Reshaping a minibinder for a helix-turn-helix protein from Alcaligenaceae

The starting design is an 85-residue minibinder that lays its third and fourth helices against a helix-turn-helix protein from Alcaligenaceae, or possibly one domain of it.

Target: MREPFDFSGLRAKQEWLILYMGWRPGQKYPDGSPWPQPSKPTVRKLIERGLMEAVEVKQNSGRFLLTVTEYRVPLHVHAAFCLTCGPDEDGATHA

Starting design: MMRRYFRQYRNGQLSLDQLVALLQREARAFQRRVRRDGSLSRREKRRGERYFFIASQALEALRKEPGPSLELVEMVVRVLVRDMQ

The two are predicted to dock like this:
Amino acid sequence: MREPFDFSGLRAKQEWLILYMGWRPGQKYPDGSPWPQPSKPTVRKLIERGLMEAVEVKQNSGRFLLTVTEYRVPLHVHAAFCLTCGPDEDGATHA
Amino acid sequence: MMRRYFRQYRNGQLSLDQLVALLQREARAFQRRVRRDGSLSRREKRRGERYFFIASQALEALRKEPGPSLELVEMVVRVLVRDMQ
Repeated sequence: MREPFDFSGLRAKQEWLILYMGWRPGQKYPDGSPWPQPSKPTVRKLIERGLMEAVEVKQNSGRFLLTVTEYRVPLHVHAAFCLTCGPDEDGATHA
Repeated sequence: MMRRYFRQYRNGQLSLDQLVALLQREARAFQRRVRRDGSLSRREKRRGERYFFIASQALEALRKEPGPSLELVEMVVRVLVRDMQ
């Protein structure tokens, strides 16, 4: 009970963020398809629950320095999610 | 095997870097078994590759974790054992 995380009511896109430990510009799903930046409503719930953090990173694009947002999920949140919710377990396993 | 490595780490017989290296070796062995098993369906092969990807991410994150607690290390090992037994 020392670090109870609230994984209830998450949508699939939110669960993917936890499972793959975040998102950064240019990231792809494991099948190689593009992973577009998550919408603000998608990330807000995760951030408010303390499951994920937004980090601003400077990128050099040649002549300009760009600020981009990365989302990072702590390892202990990821591991807790995998052990309690598992991506391959059907809803019956979690009921 | 992976639980034995965790016990060795807990007992001070392995460093974190050594534990991670051994677990990465086990994850690669799992990936090879999935790839070589001609009896697995396409869905089962995709699931095995997904488990390997997740394990690789978790182990890399563990390697970078500053001073991870024993509980955190055990949680990561438990995820790998569940997925790759």

Binder helix 3 rests on target L19, Y20, M21 and P30 and reaches the acidic loop residue D88. Helix 4 follows the target helix from L75 to L83. All structures and binding effects here come from computer prediction, and none is measured. Each candidate is built from, and compared with, the best design so far, called the incumbent. Substitutions always refer to the binder.

Problem: Binder A61 touches target M21 and L75, R78 lies against target L83, and R82 hydrogen-bonds to the backbone of target C82. What does A61N/R78Y/R82M do?

Solution: The candidate is predicted to bind much more weakly, with no reliable placement on the target. Asparagine brings a polar group to a hydrophobic spot and methionine cannot donate arginine's hydrogen bond, so either could contribute.

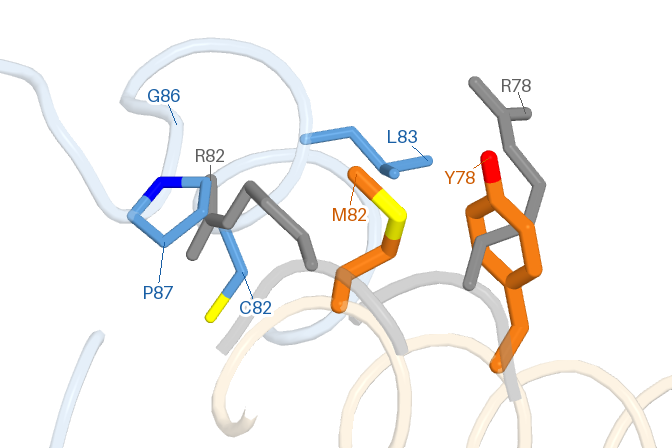
R82M and R78Y near target C82, L83, G86 and P87, with old side chains gray, new ones orange and target residues blue. Only one of the repeated predictions is pictured each time, with dashes for its possible hydrogen bonds; a bond that most other predictions lack is treated as absent in the text.

Problem: Binder F53 sits against target Y20 and P30, and L72 against target L75 and H76. How does F53W/L72Q fare?

Solution: Predicted binding is greatly reduced, and the complex has no dependable arrangement. Tryptophan may be too broad, or glutamine may be a poor partner for the target's leucine.

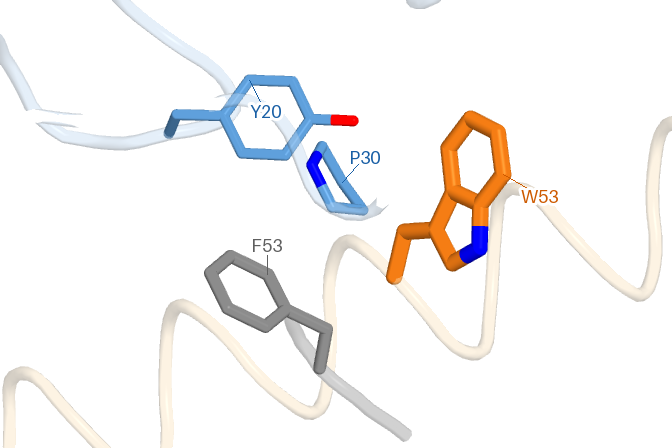
F53W beside target Y20 and P30.

Problem: Binder R47 has no lasting contact with the target, while R78 meets target L83. What follows from R47I/R78F?

Solution: This pair is predicted to bind far more weakly. I47 remains unengaged and F78 still touches L83, so the contacts offer no explanation. Losing positive charge near an acidic target loop is one possibility.

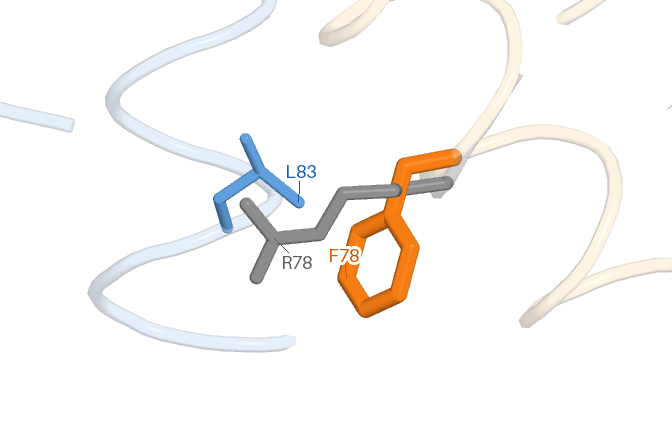
R78F beside target L83.

Problem: Binder L72 contacts target L75 and H76, and R82 bonds to the backbone of target C82. What happens with L72F/R82F?

Solution: Predicted binding is sharply reduced, and the binder's position becomes uncertain. A rigid ring may fit poorly at 72, and at 82 it cannot supply the hydrogen bond.

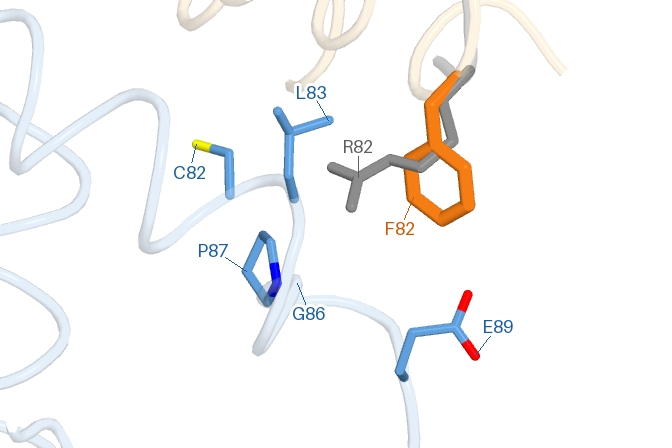
R82F overlaid on the incumbent's pose, with target C82, L83, G86, P87 and E89.

Problem: Binder Q57 leans on target Y20 and hydrogen-bonds to its backbone, while M75 covers target A79, A80 and L83. What is the effect of Q57R/M75Q?

Solution: Predicted binding is improved, and both substitutions enter the incumbent. R57 keeps the backbone bond without the packing, and Q75 trades the target's alanines for target R2 while retaining L83. Arginine may be the better-placed donor, or glutamine may suit a partly polar edge, but their shares cannot be separated.

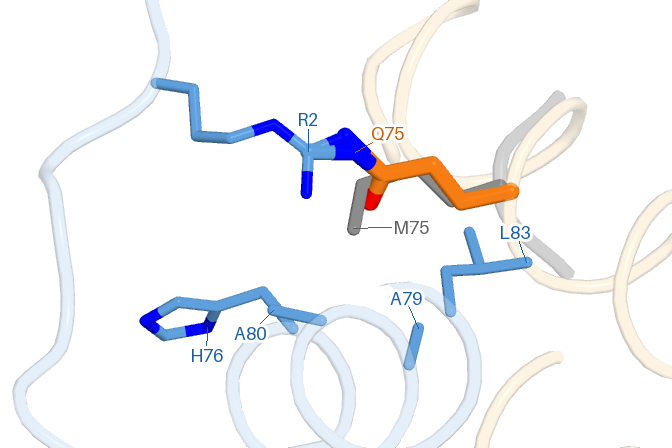
M75Q among target R2, H76, A79, A80 and L83.

Problem: Binder V76 touches target L75, and R78 touches target L83. How does V76Y/R78M compare?

Solution: It is predicted to bind much more weakly and yields no trustworthy complex. Tyrosine may crowd a space that fits valine, while methionine removes the charge at 78.

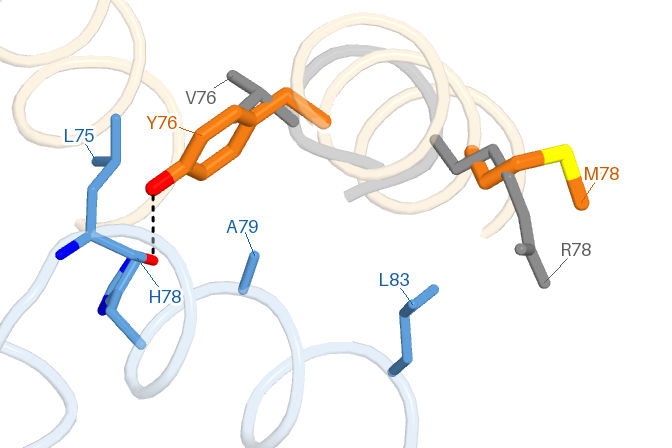
V76Y and R78M near target L75, H78, A79 and L83.

Problem: Binder F53 meets target Y20 and P30, V76 meets target L75, and V79 meets target C82 and L83. What comes of F53L/V76I/V79A?

Solution: Predicted binding is heavily reduced, with no clear docking position. All the new residues are hydrophobic, which suggests that shape matters too: 53 loses its flat ring, 76 grows and 79 shrinks.

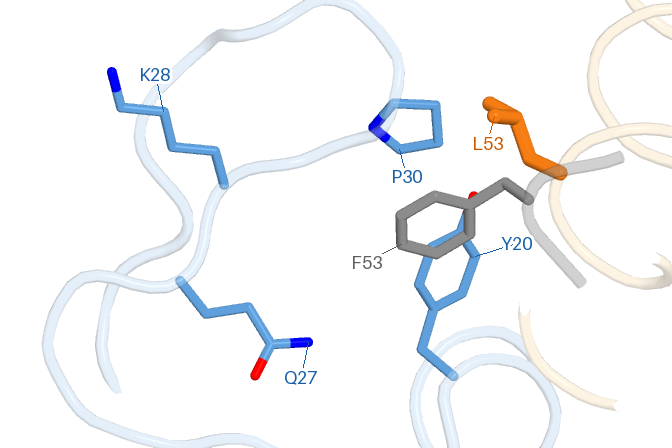
F53L near target Y20, Q27, K28 and P30.

Problem: Binder F53 rests on target Y20 and P30, and E71 forms a salt bridge with target R2. What does F53Y/E71G bring?

Solution: Predicted binding is essentially unchanged, so the incumbent stays. Y53 preserves the packing and adds hydrogen bonds to target Q27 and the K28 backbone, while G71 loses the salt bridge. Gain and loss may cancel, or both may be minor.

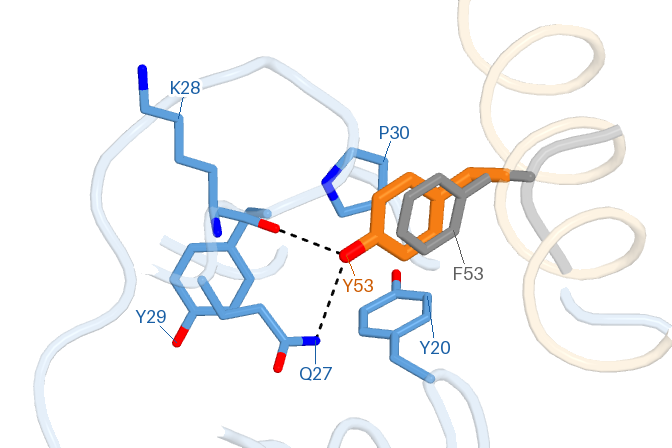
F53Y with target Y20, Q27, K28, Y29 and P30.

Problem: Binder I54 lies on target L19 and Y20, R57 bonds to the Y20 backbone, and R82 bonds to the target C82 backbone and touches P87. How does I54E/R57M/R82H do?

Solution: The candidate is predicted to bind far more weakly, and its placement is unresolved. Glutamate may be repelled by target D88, methionine cannot donate a side-chain hydrogen bond, and histidine lacks arginine's reach.

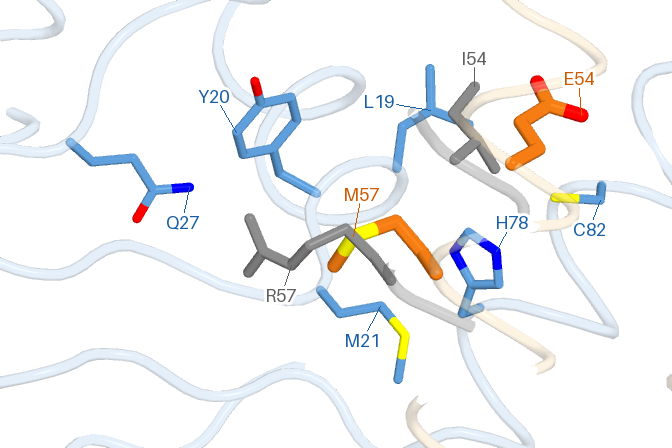
I54E and R57M near target L19, Y20, M21, Q27, H78 and C82.

Problem: Binder R57 bonds to the target Y20 backbone, Q75 touches target R2 and L83, and R78 also touches L83. What about R57Q/Q75M/R78M, which restores the starting residues at 57 and 75?

Solution: Predicted binding is greatly reduced. Q57 holds the backbone bond and packs against target Y20 and M21, M75 regains target A79 and A80, and binder V79 picks up A79, but M78 only grazes L83. Undoing the earlier gain probably accounts for part of the loss, and R78M may add to it.

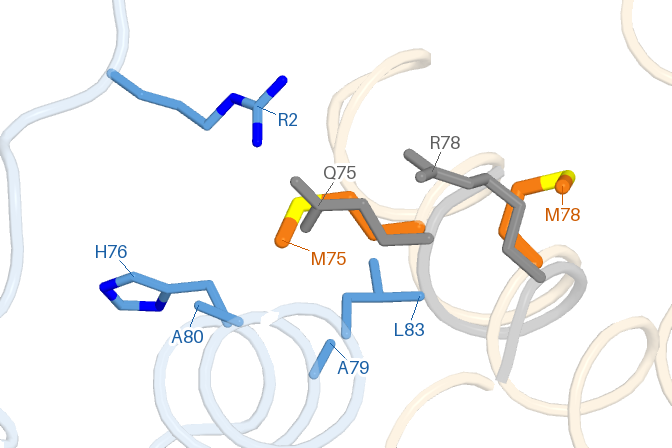
Q75M and R78M near target R2, H76, A79, A80 and L83.

Problem: Binder F53 contacts target Y20 and P30, and L62 contacts target L75. What results from F53I/L62Y?

Solution: This candidate is predicted to bind much more weakly, without a convincing bound arrangement. Branched isoleucine may fail to mimic the ring at 53, and tyrosine may overfill the space beside target L75.

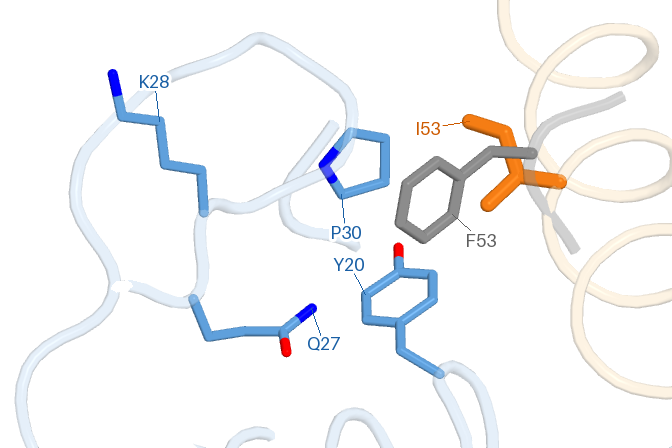
F53I overlaid on the incumbent's pose, with target Y20, Q27, K28 and P30.

Problem: Binder A58 just brushes target M21, L75 and H78, while L72 sits on target L75 and H76. What does A58P/L72A do?

Solution: Predicted binding is severely reduced, and no reliable complex emerges. Proline lacks the backbone hydrogen a helix needs and may distort helix 3, while alanine removes most of the packing surface at 72.

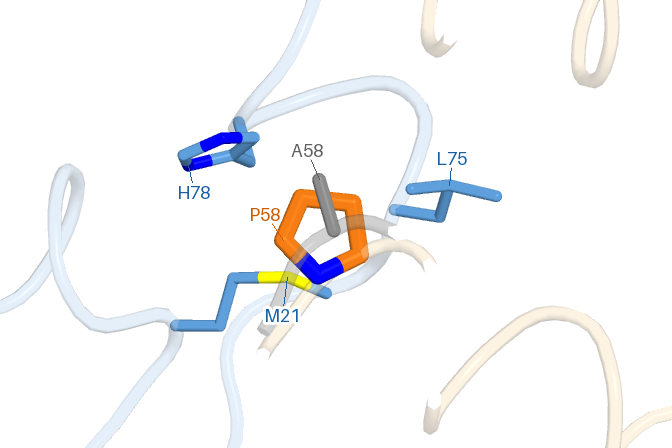
A58P near target M21, L75 and H78.

Problem: Binder M2 has no consistent target contact, R57 bonds to the target Y20 backbone, and A58 skims target M21, L75 and H78. How does M2I/R57Q/A58M fare?

Solution: It is predicted to bind more weakly. I2 stays out of contact, M58 packs against target L75, H78 and A79, and Q57 bonds to the target L19 backbone while touching Y20 and M21. Binder R50 and I54 lose target Y20, and F53 loses P30, suggesting that helix 3 shifts at a cost to its existing contacts.

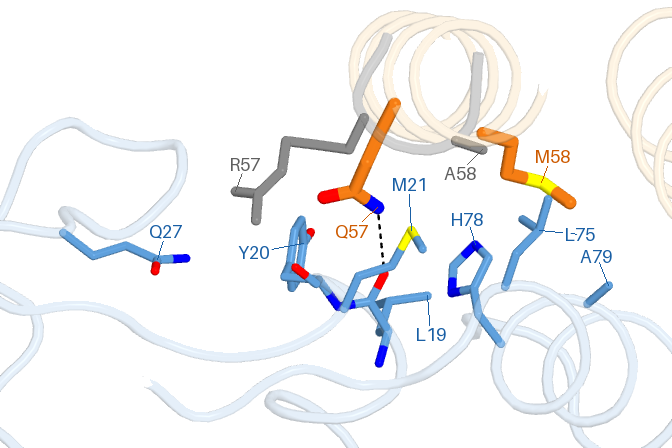
R57Q and A58M among target L19, Y20, M21, Q27, L75, H78 and A79.

Problem: Binder I54 covers target L19 and Y20, and R57 bonds to the Y20 backbone. What is the result of I54A/R57Y?

Solution: Predicted binding is much reduced. A54 touches only L19. Y57 lies against target Y20 and M21 and hydrogen-bonds to Q27, but the backbone bond is gone. The new contacts apparently do not compensate for what is given up at Y20.

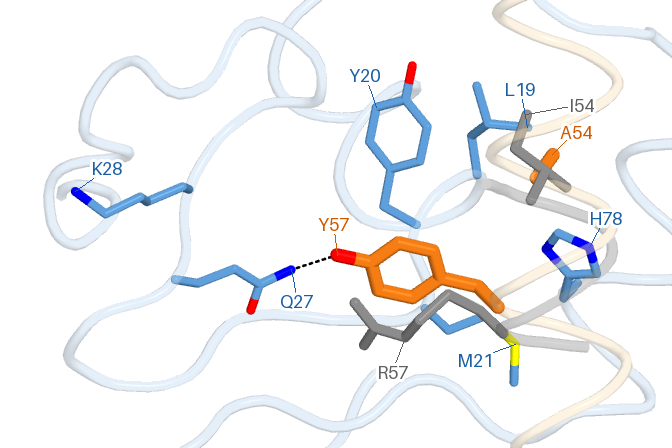
R57Y and I54A near target L19, Y20, M21, Q27, K28 and H78.

Problem: Binder I54 touches target L19 and Y20, and V79 touches target C82 and L83. What happens with I54L/V79I?

Solution: The pair is predicted to bind more weakly. L54 keeps the same partners and I79 adds target A79, so the contacts leave the decline unexplained.

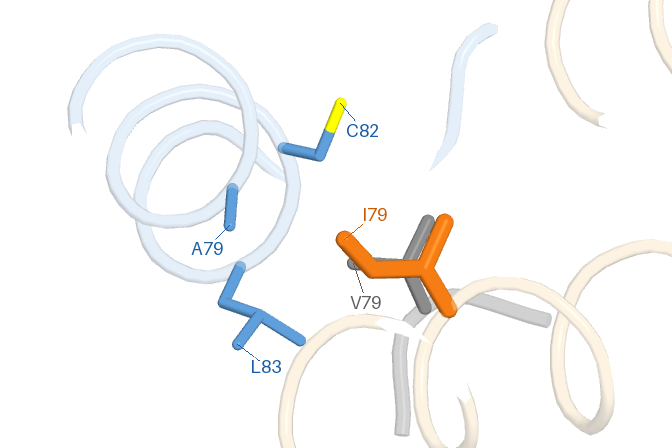
V79I beside target A79, C82 and L83.

Problem: Binder R46 grazes target A95, R50 lies against target Y20 and P30 and pairs with D88, and E71 pairs with target R2. How does R46E/R50I/E71R compare?

Solution: Predicted binding is strongly reduced. I50 packs against target W16 and P30, while E46 and R71 make no lasting contact. The salt bridges to D88 and R2 both vanish. Because E71G was tolerated alongside F53Y, the D88 bridge seems the likelier loss to matter, though the charge reversals could also hurt.

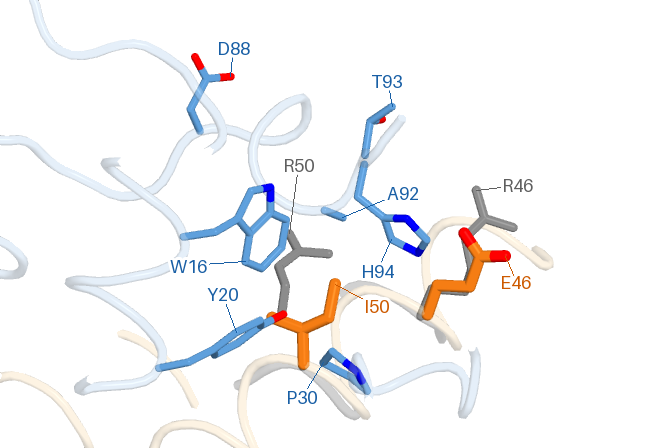
R50I and R46E near target W16, Y20, P30, D88, A92, T93 and H94.

Problem: Binder I54 rests on target L19 and Y20, A58 brushes target M21, L75 and H78, and V79 meets target C82 and L83. What does I54R/A58R/V79I do?

Solution: The candidate is predicted to bind more tightly and becomes the incumbent. R54 keeps the packing, hydrogen-bonds to target Y20 and forms a salt bridge with D88. R58 packs against and hydrogen-bonds to target H78, and I79 adds target A79. Binder Y51 gains a bond to the D88 backbone, while R50 lets go of Y20. Arginine's nonpolar stem and charged tip plausibly suit this mixed surface, though no substitution's effect is isolated.

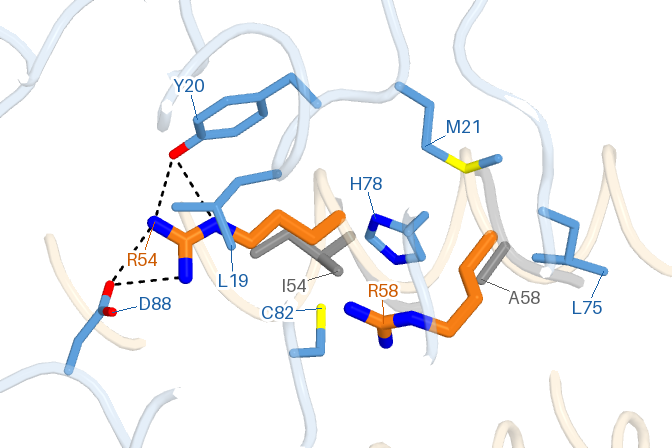
I54R and A58R among target L19, Y20, M21, L75, H78, C82 and D88.

The best design overall carries I54R/Q57R/A58R/M75Q/V79I. It is predicted to bind far more tightly than the starting design, with a confidently modelled interface.

Final design: MMRRYFRQYRNGQLSLDQLVALLQREARAFQRRVRRDGSLSRREKRRGERYFFRASRRLEALRKEPGPSLELVEQVVRILVRDMQ

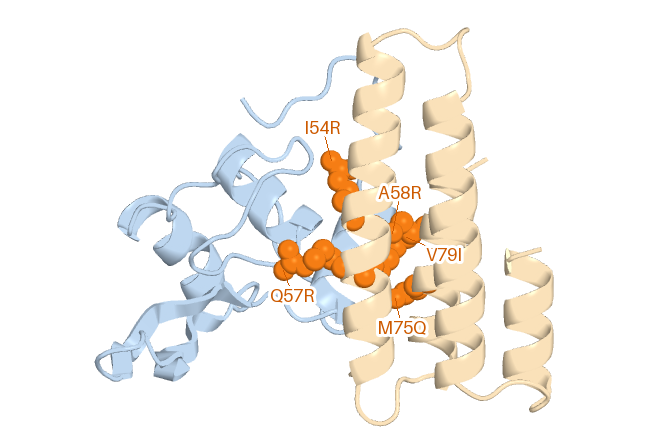
The whole final complex, with the target pale blue, the binder pale orange and side chains that differ from the start as orange spheres.

Every candidate combines substitutions, so preferences at single positions are inferences. On helix 3, the predictions favor long, positively charged side chains. Binder R50 and R54 pair with target D88, supported by Y51, and R47 pairs with target D90. R57 bonds to the target Y20 backbone and R58 to target H78. Position 53 appears to want a phenylalanine or tyrosine ring against target Y20 and P30.

Toward the target helix, the predictions favor modest hydrophobic residues: binder A61 by target M21, binder L62, L72 and V76 around target L75, and isoleucine or valine at 79 against target C82 and L83. Binder Q75 and R78 border L83, and R82 bonds to the C82 backbone.

The predictions argue against bulky rings or polar groups around target L75, proline within helix 3, an acidic or very small residue at 54, and replacing the arginines at 50, 57, 78 or 82. They favor close packing combined with well-placed polar contacts over simply adding hydrophobic surface.